A flat, mixed surface is hard for a small binder to hold. The patch considered here offers isoleucine, methionine and proline for greasy contacts, but these are interspersed with polar side chains, exposed backbone and several acidic residues. A binder therefore has to bury its nonpolar side chains well while finding partners for the charges and hydrogen-bonding groups around them.

The target is the AMP-binding enzyme C-terminal domain-containing protein from Paenibacillaceae, or possibly one domain of it. In adenylate-forming enzymes, this kind of domain is a mobile lid that moves over the active site. The binder is a nanobody, a single antibody domain that reaches its target mainly through three loops, CDR1, CDR2 and CDR3. Everything below is computed, not measured: the structures are models, and each outcome reflects how a structure prediction model judged the interface of that variant.

Residues are numbered sequentially along each chain, not by an antibody scheme.

Target sequence: MGCFDQDGYLYLLDRNKDMIIVNGANVYCSEVEAALSKHPLIVEIAVIGTPLPVEGEEVTAVVVLAPGSKLTIGQLQAFVQDRIAPHKIPTRMEIVESLARTSVGKIDKAAIRRPFWAGRTRMIN

Starting nanobody, the first parent sequence: QVQLVESGGGLVQAGDSLRLSCAASGRTDRIIIMGWFRQAPGKERERVASIYLVIKYTDYADSVKGRFTISRDNAKRTLYLQMNTLKPEDTAVYYCAARENGQPYYWGQGTQVTVSS

Co-folded model of the target and the binder:
């Protein structure tokens, strides 16, 4: 578990929030982040678990890219496939302008994760 | 859009083998994961096997490991599930599934597999 997030009441329910369970195996987000941070086009990254409709969660890379650059999920996967075990490789990528941060400037994974776990009013398809 | 059409289901005896096929058509160039799911009466749909198309990785539910093999024919855009040593508890409707980055699964209509003892 990484120590890079502020312990607010929004985070009180899951002290393993920097760990994802994929097909019964633990995936530590910091390992995936370390591997992907070496990609020359990725400026910032947060790795989180996001829900699947039928089973558990998947590894999601939320990335800020270098200005004017493009990166597909397939290119991300090809880059990291020799650096981490296959079940840890992100199966979802979201490109954002910036990552949410806490009042002390740390990446706020709770805030980043929240829209993906939102209730039924946002669930379509 | 992506369309998935399953075939190969049927009634077989315990211990028999079956091979399911799933033909994919439409805009399939963005698909990164395909898989087989199944749903028995009164139960929730469960994952059986997955194949990751870019990274060439396969994964299986514990209940089918060693008996089922997922594979894909890239030229035909067809996904297969080879099911060996079938058991009555494998009885279910089997669904082909595929997804793009960040999207819900596309689903086929399903093919019935019934394994009698």
């Amino acid at each position: 578990m990484g120590c890079f997030d502020q312990d607010g009441y929004l985070y009180l329910l899951d002290r393993n929030k920097d760990m994802i369970i994929v097909n019964g195996a633990n995936v530590y987000c910091s390992e995936v982040e370390a591997a992907l941070s070496k990609h020359p086009l990725i400026v910032e990254i947060a790795v989180i678990g996001t829900p699947l409709p039928v089973e558990g969660e998947e590894v999601t890379a939320v990335v800020v890219l270098a200005p004017g650059s493009k990166l597909t999920i397939g290119q991300l996967q090809a880059f990291v496939q020799d650096r981490i075990a296959p079940h840890k490789i992100p199966t979802r990528m979201e490109i954002v302008e910036s990552l949410a941060r806490t009042s002390v400037g740390k990446i706020d994974k709770a805030a980043i994760r929240r829209p993906f776990w939102a209730g039924r009013t946002r669930m379509i398809n | 859009q992506v369309q998935l059409v399953e075939s190969g289901g049927g009634l077989v005896q315990a211990g028999d083998s079956l091979r399911l096929s799933c033909a994919a058509s439409g805009r399939t160039d963005r698909i990164i994961i395909m898989g087989w799911f199944r749903q028995a009466p009164g139960k929730e749909r469960e994952r059986v096997a997955s194949i990751y198309l870019v990274i060439k990785y396969t994964d299986y539910a514990d209940s089918v490991k060693g008996r089922f093999t997922i594979s894909r024919d890239n030229a035909k855009r067809t996904l297969y599930l080879q099911m060996n040593t079938l058991k009555p508890e494998d009885t279910a409707v089997y669904y082909c599934a595929a997804r793009e980055n960040g999207q819900p699964y596309y689903w086929g209509q399903g093919t019935q597999v019934t394994v009698s003892s």

In the starting model, CDR1 placed the binder's I32 against the target's I73 and its I33 against T91. CDR2 laid Y52 on T91, V54 on G74, Y57 on P86, and I55 among Q77, Q81 and I89. D59 hydrogen-bonded to the target's N23. In CDR3, R99 formed a salt bridge with E58, N101 sat on I73 and M93 while hydrogen-bonding to the backbone of M93, and Y105 rested on P53. The framework added F37 and W107 on V54, and a hydrogen bond from R47 to N23.

The first variant combined two aromatic swaps, Y57F in CDR2 and Y105W in CDR3. It underperformed the parent sequence in silico by a wide margin, so neither change was kept. The tyrosines had covered the target's P86 and P53, respectively. With both replaced, the model no longer settled on a reliable placement, so there are no new contacts to interpret. F57 lacks tyrosine's hydroxyl and W105 is bulkier, but this pair alone can't show which change did the harm.

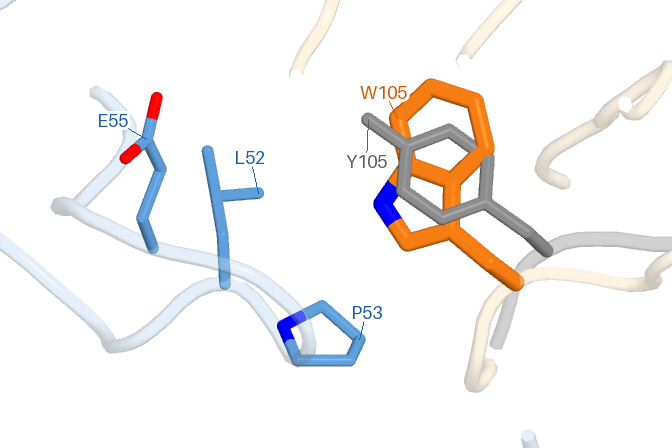
Close-up of Y105W, with the old side chain in gray, the new one in orange and the target's L52, P53 and E55 in blue. Dashes in these pictures mark polar contacts in a single prediction; the discussion ignores those that don't recur across predictions.

Next came Y52D, in the middle of CDR2. This change was predicted to be severely damaging, and the parent sequence stayed as it was. Y52 had lain against the target's T91. Aspartate is small and negatively charged, so it can't replace the broad surface of an aromatic ring, which probably explains why the predicted binding mode fell apart.

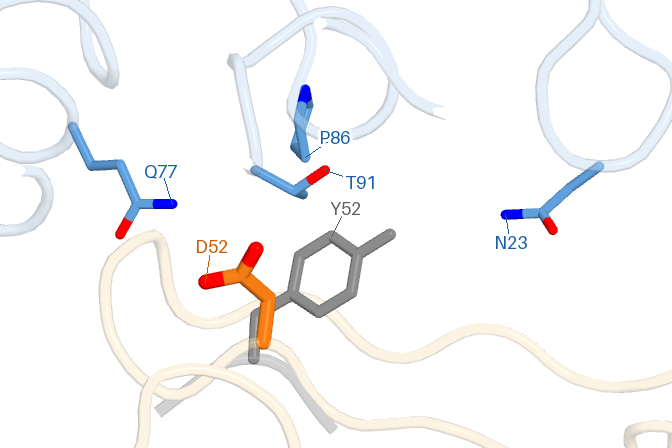
Close-up of Y52D, laid onto the earlier design's pose, with the target's N23, Q77, P86 and T91.

The third variant paired I32Y in CDR1 with K56G in CDR2. It came out ahead in the prediction by a clear but not large step, and both changes were carried into the parent sequence. I32 had touched only the target's I73. Y32 kept that contact, added T91, and hydrogen-bonded through its side chain to the backbone of T91. Position 56 had no steady target contact before or after. There were costs too: F37 lost V54, R47 lost its hydrogen bond to N23, and the binder's E44 came close to the target's E55, with like charges facing each other. Tyrosine's mix of ring and hydroxyl is the likelier source of the gain, though a contribution from G56 can't be ruled out.

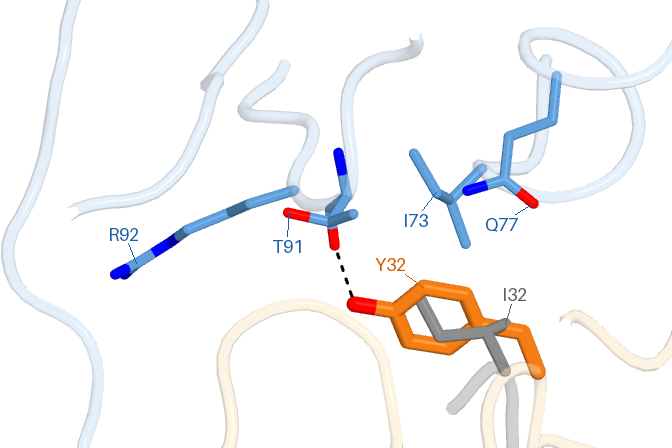
Close-up of I32Y, with the target's I73, Q77, T91 and R92.

I55F enlarged the CDR2 side chain that sat among the target's Q77, A78 and Q81. It was expected to reduce affinity greatly, and I55 stayed. The model gave no dependable pose for F55. Phenylalanine is also nonpolar, so lost greasiness is a poor explanation. More likely, the larger, flat ring didn't fit the space that isoleucine had filled.

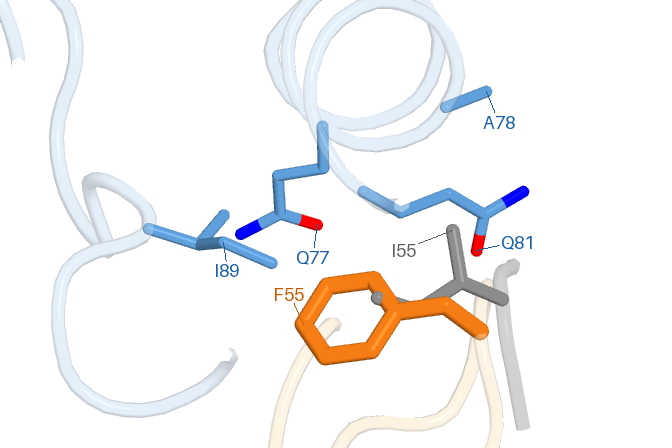
Close-up of I55F, with the target's Q77, A78, Q81 and I89.

N101L exchanged a polar CDR3 side chain for a greasy one of similar size. The result was a large predicted loss, and the parent sequence was unchanged. N101 had touched the target's I73 and M93 and, through its side chain, hydrogen-bonded to the backbone of M93. Leucine can make nonpolar contacts but can't form that hydrogen bond. Its loss is a reasonable explanation for the collapse of the predicted interface.

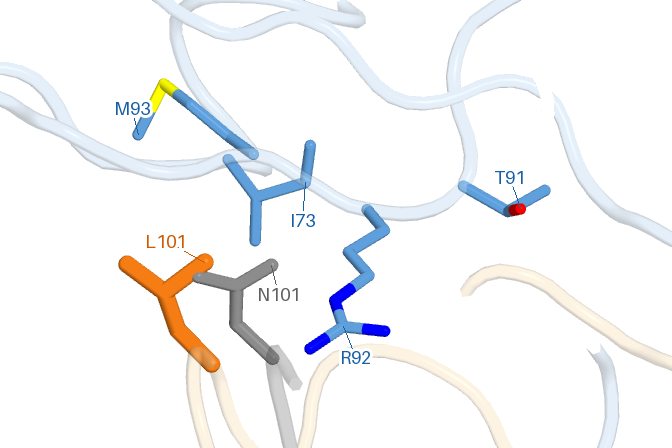
Close-up of N101L, with the target's I73, T91, R92 and M93.

The next variant returned position 32 to isoleucine with Y32I and added Q103L in CDR3. It fell behind the parent sequence by a moderate margin, so Y32 and Q103 both remained. I32 kept the target's I73 but lost T91 and the hydrogen bond to its backbone. Q103 had only grazed P53, and L103 had no steady contact at all. Meanwhile F37 returned to V54, R47 regained N23 and formed a salt bridge with E55, and the E44–E55 repulsion was relieved. That these gains weren't enough hints that Y32's contacts mattered, but Q103L clouds the comparison.

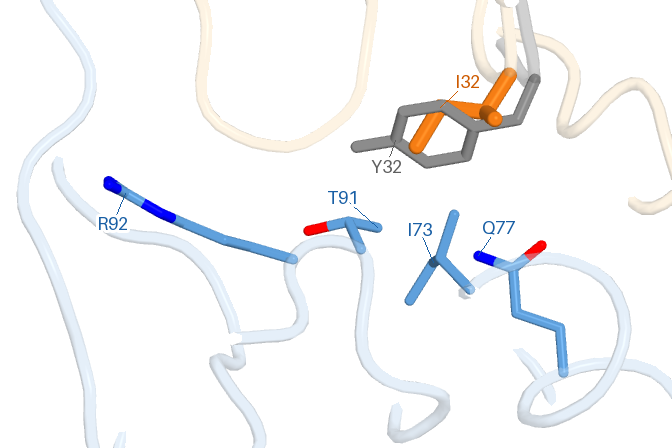
Close-up of Y32I, with the target's I73, Q77, T91 and R92.

D59H, near the end of CDR2, replaced an acidic side chain with an aromatic one that can hydrogen-bond. This single change was expected to enhance affinity strongly, and it joined the parent sequence. In the current parent, D59 had made only slight contact with the target's N23. H59 both rested on N23 and hydrogen-bonded to it. Nearby, F37 gained contacts with V54 and E55, and R45 reached V54. Histidine's larger, polar ring suits an asparagine partner, though one local contact may not account for so large a gain.

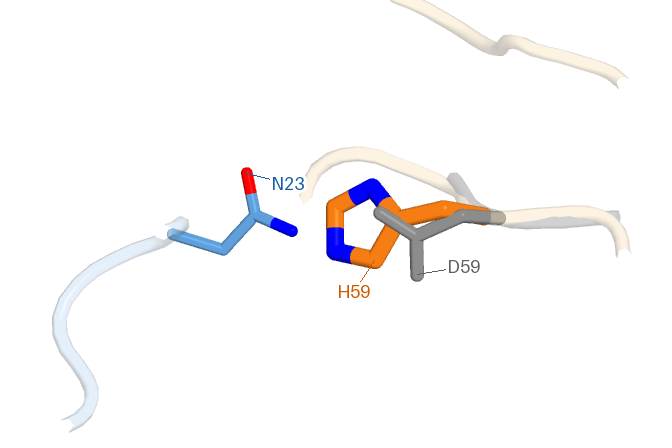
Close-up of D59H, with the target's N23.

Y105W then appeared alone, in the improved background. It was predicted to be strongly disadvantageous, and Y105 was retained. The parent's Y105 had covered the target's L52 and E55 and hydrogen-bonded to E55. W105 kept no steady contact, and the binder also lost I33 on T91, R45 on V54 and the R47–N23 hydrogen bond. Tryptophan's bulk probably suited this spot poorly. The result also shows that Y105W was harmful by itself, at least in this background.

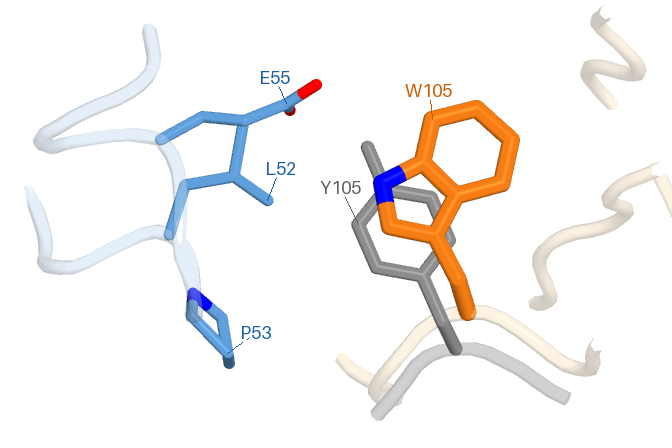
Close-up of Y105W, with the target's L52, P53 and E55.

I55L came together with Y105K, joining a subtle reshaping in CDR2 to a new positive charge in CDR3. The pair trailed the parent sequence badly in the prediction, and neither change was adopted. I55 had been in contact with the target's Q77, A78 and Q81, and Y105 with L52 and E55. The model lost a trustworthy pose for both. Lysine could in principle pair with the acidic E55, while leucine branches differently from isoleucine, but the two effects can't be separated here.

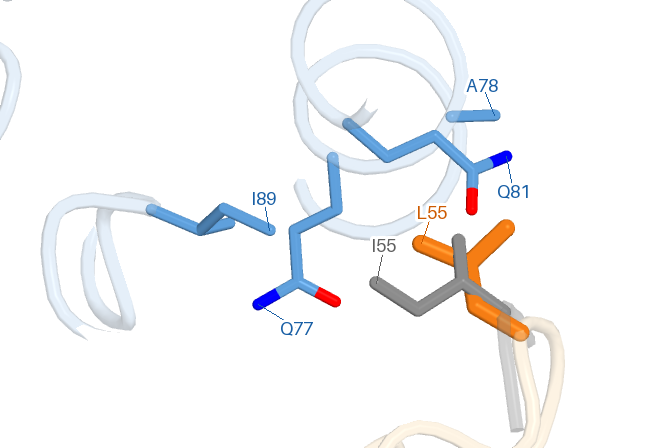
Close-up of I55L, laid onto the earlier design's pose, with the target's Q77, A78, Q81 and I89.

R99S shortened a CDR3 side chain and removed its charge. A steep loss of affinity was predicted, so R99 stayed in the parent sequence. R99 had held a salt bridge with the target's E58 and lain against L52. Serine is too short and has no charge to offer E58, which probably left an acidic residue without its partner. No clear binding arrangement survived in the model.

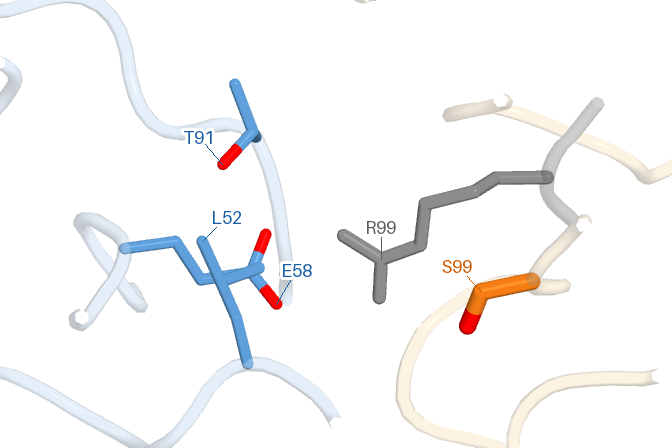
Close-up of R99S, with the target's L52, E58 and T91.

At position 52, Y52H tried a smaller, more polar ring. It was far less favorable than the parent sequence in silico and was not carried forward. Y52 now touched both I89 and T91 of the target. Histidine is still aromatic, so a ring alone seems not to be enough. Tyrosine's greater size and less polar ring may be what this spot needs, which also fits the earlier failure of aspartate.

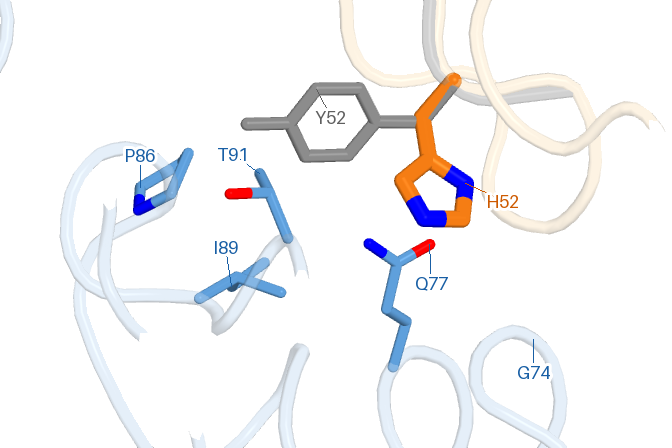
Close-up of Y52H, laid onto the earlier design's pose, with the target's G74, Q77, P86, I89 and T91.

I33S cut back a nonpolar CDR1 side chain to a small polar one. This was another heavy predicted loss, and I33 was kept. I33 had rested on the target's T91. Serine has much less nonpolar surface to bury there, a likely reason that the model could not place this variant with confidence.

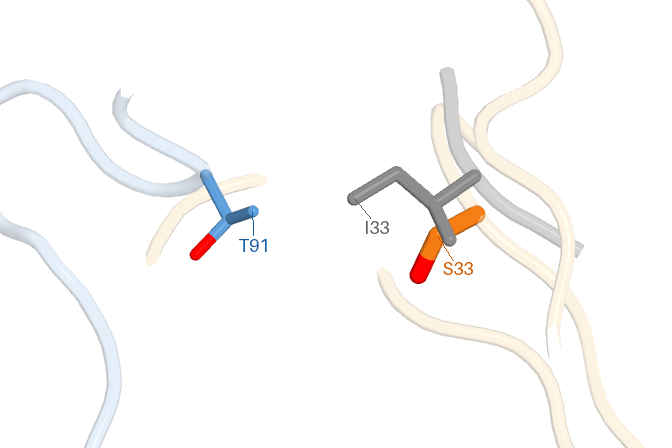
Close-up of I33S, with the target's T91.

Y57L replaced a CDR2 aromatic with a branched nonpolar side chain. The model judged it much worse than the parent sequence, which kept Y57. Tyrosine had covered the target's P86, and aromatic rings often sit well against proline. Leucine is greasy but has no ring, so that kind of contact was no longer available, and the predicted pose became unreliable.

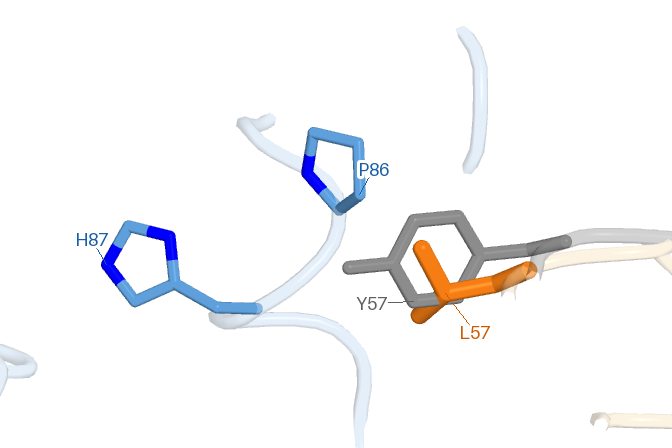
Close-up of Y57L, with the target's P86 and H87.

I33R tested a long, positively charged side chain at position 33. Despite a new attraction, it was predicted to be very damaging, and isoleucine stayed. R33 formed a salt bridge with the target's E55, but the contact between I33 and T91 was gone, as was R99's contact with L52. As with serine, the nonpolar side chain was missing, and the new ion pair evidently didn't make up for it in the prediction.

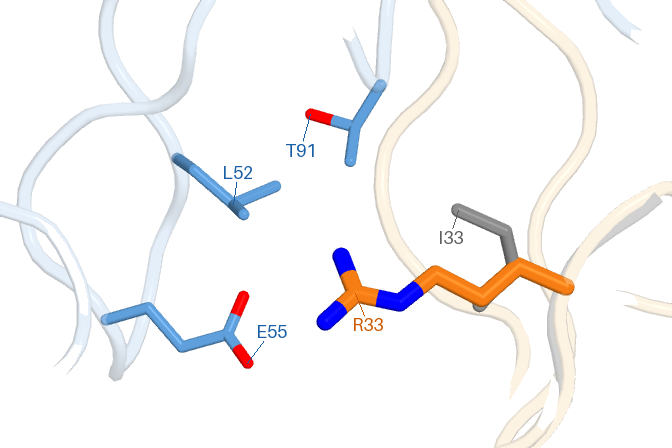
Close-up of I33R, with the target's L52, E55 and T91.

Y32R put a positive charge at the neighboring CDR1 position. It underperformed the parent sequence by a large margin, leaving Y32 in place. The parent's Y32 had spanned the target's I73 and T91 and hydrogen-bonded to the backbone of T91. Arginine can hydrogen-bond, but it has no aromatic ring and brings a charge to a largely nonpolar contact. That is a plausible reason for the loss of a credible pose.

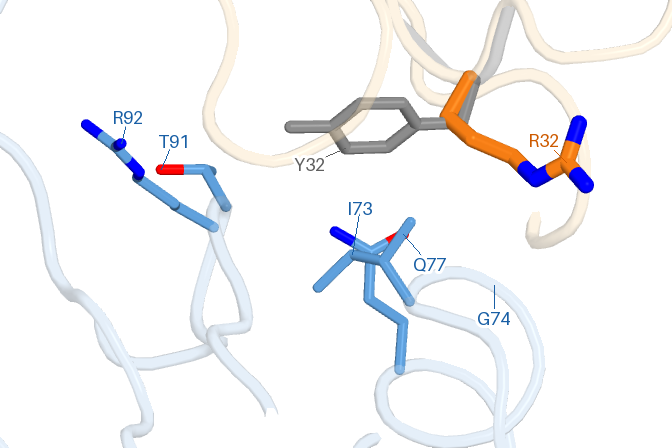
Close-up of Y32R, laid onto the earlier design's pose, with the target's I73, G74, Q77, T91 and R92.

Y105R brought arginine to the CDR3 position facing the target's E55. This variant outperformed the parent sequence in silico by a solid margin, and R105 was carried forward. Y105 had covered L52 and hydrogen-bonded to E55. R105 stayed on L52, formed a salt bridge with E55 and hydrogen-bonded through its side chain to the backbone of P53. F37 lost its contact with E55, and R99 lost L52. The likeliest benefit was placing a positive charge beside an acidic residue while keeping the nonpolar contact.

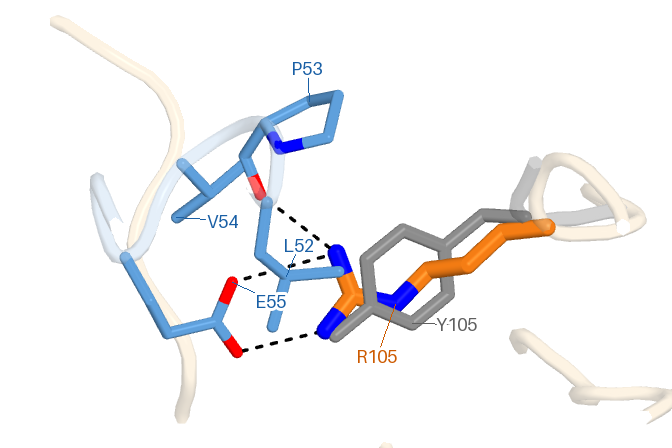
Close-up of Y105R, with the target's L52, P53, V54 and E55.

The last variant joined I55V in CDR2 with R105Y in CDR3, the latter undoing the previous change. It was predicted to bind far less well, so I55 and R105 both remained. V55 reached only the target's Q81, where I55 had also touched Q77 and A78. Y105 made only faint contact with L52 and P53, without the salt bridge to E55. The drop was larger than the step that Y105R had gained, which suggests that the smaller valine added to the harm, although I55V was not tested alone.

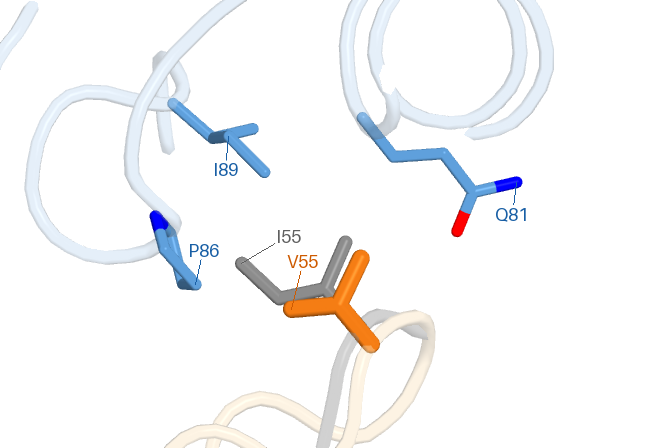
Close-up of I55V, with the old binder laid onto the new pose and the target's Q81, P86 and I89.

The best design overall was therefore the parent sequence left after Y105R. It differs from the starting nanobody by I32Y, K56G, D59H and R105 in place of Y105, and was predicted to be far better than that start.

Best design: QVQLVESGGGLVQAGDSLRLSCAASGRTDRIYIMGWFRQAPGKERERVASIYLVIGYTHYADSVKGRFTISRDNAKRTLYLQMNTLKPEDTAVYYCAARENGQPRYWGQGTQVTVSS

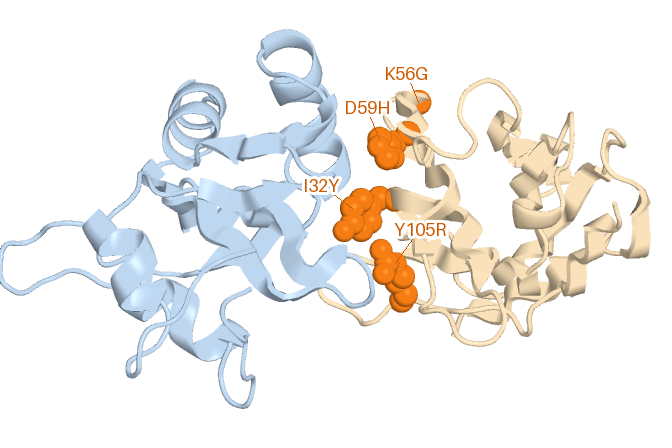
The whole final complex, with the target in pale blue, the binder in pale orange, and the side chains that differ from the start as orange spheres.

What does this target want from a binder? The predictions favor a nonpolar core ringed by well-matched polar contacts. In CDR1, position 33 favors isoleucine against the target's T91; serine and arginine both failed there. Position 32 appears to favor tyrosine, which can cover I73 and T91 and hydrogen-bond to the backbone of T91. Arginine was clearly unfavorable, while the comparison with isoleucine always included a second change.

In CDR2, position 52 favors tyrosine on I89 and T91, not aspartate or histidine. Position 55 favors isoleucine among Q77, A78 and Q81. Phenylalanine failed alone, while leucine and valine failed only alongside changes at 105, so the case against them is less certain. Position 57 favors an aromatic ring on P86: leucine failed, and phenylalanine was never tested alone. Position 59 favors histidine beside N23 over aspartate.

In CDR3, the predictions favor matching charge to charge: R99 with the target's E58, and R105 with its E55. Tyrosine at 105 was workable but weaker in the model, tryptophan was poor, and lysine remains unresolved because it came with I55L. N101 favors a side chain that can hydrogen-bond to the backbone of M93, which leucine can't do. The broader caution is to avoid trading a buried nonpolar contact for a new charge, even when that charge finds a partner, as I33R did.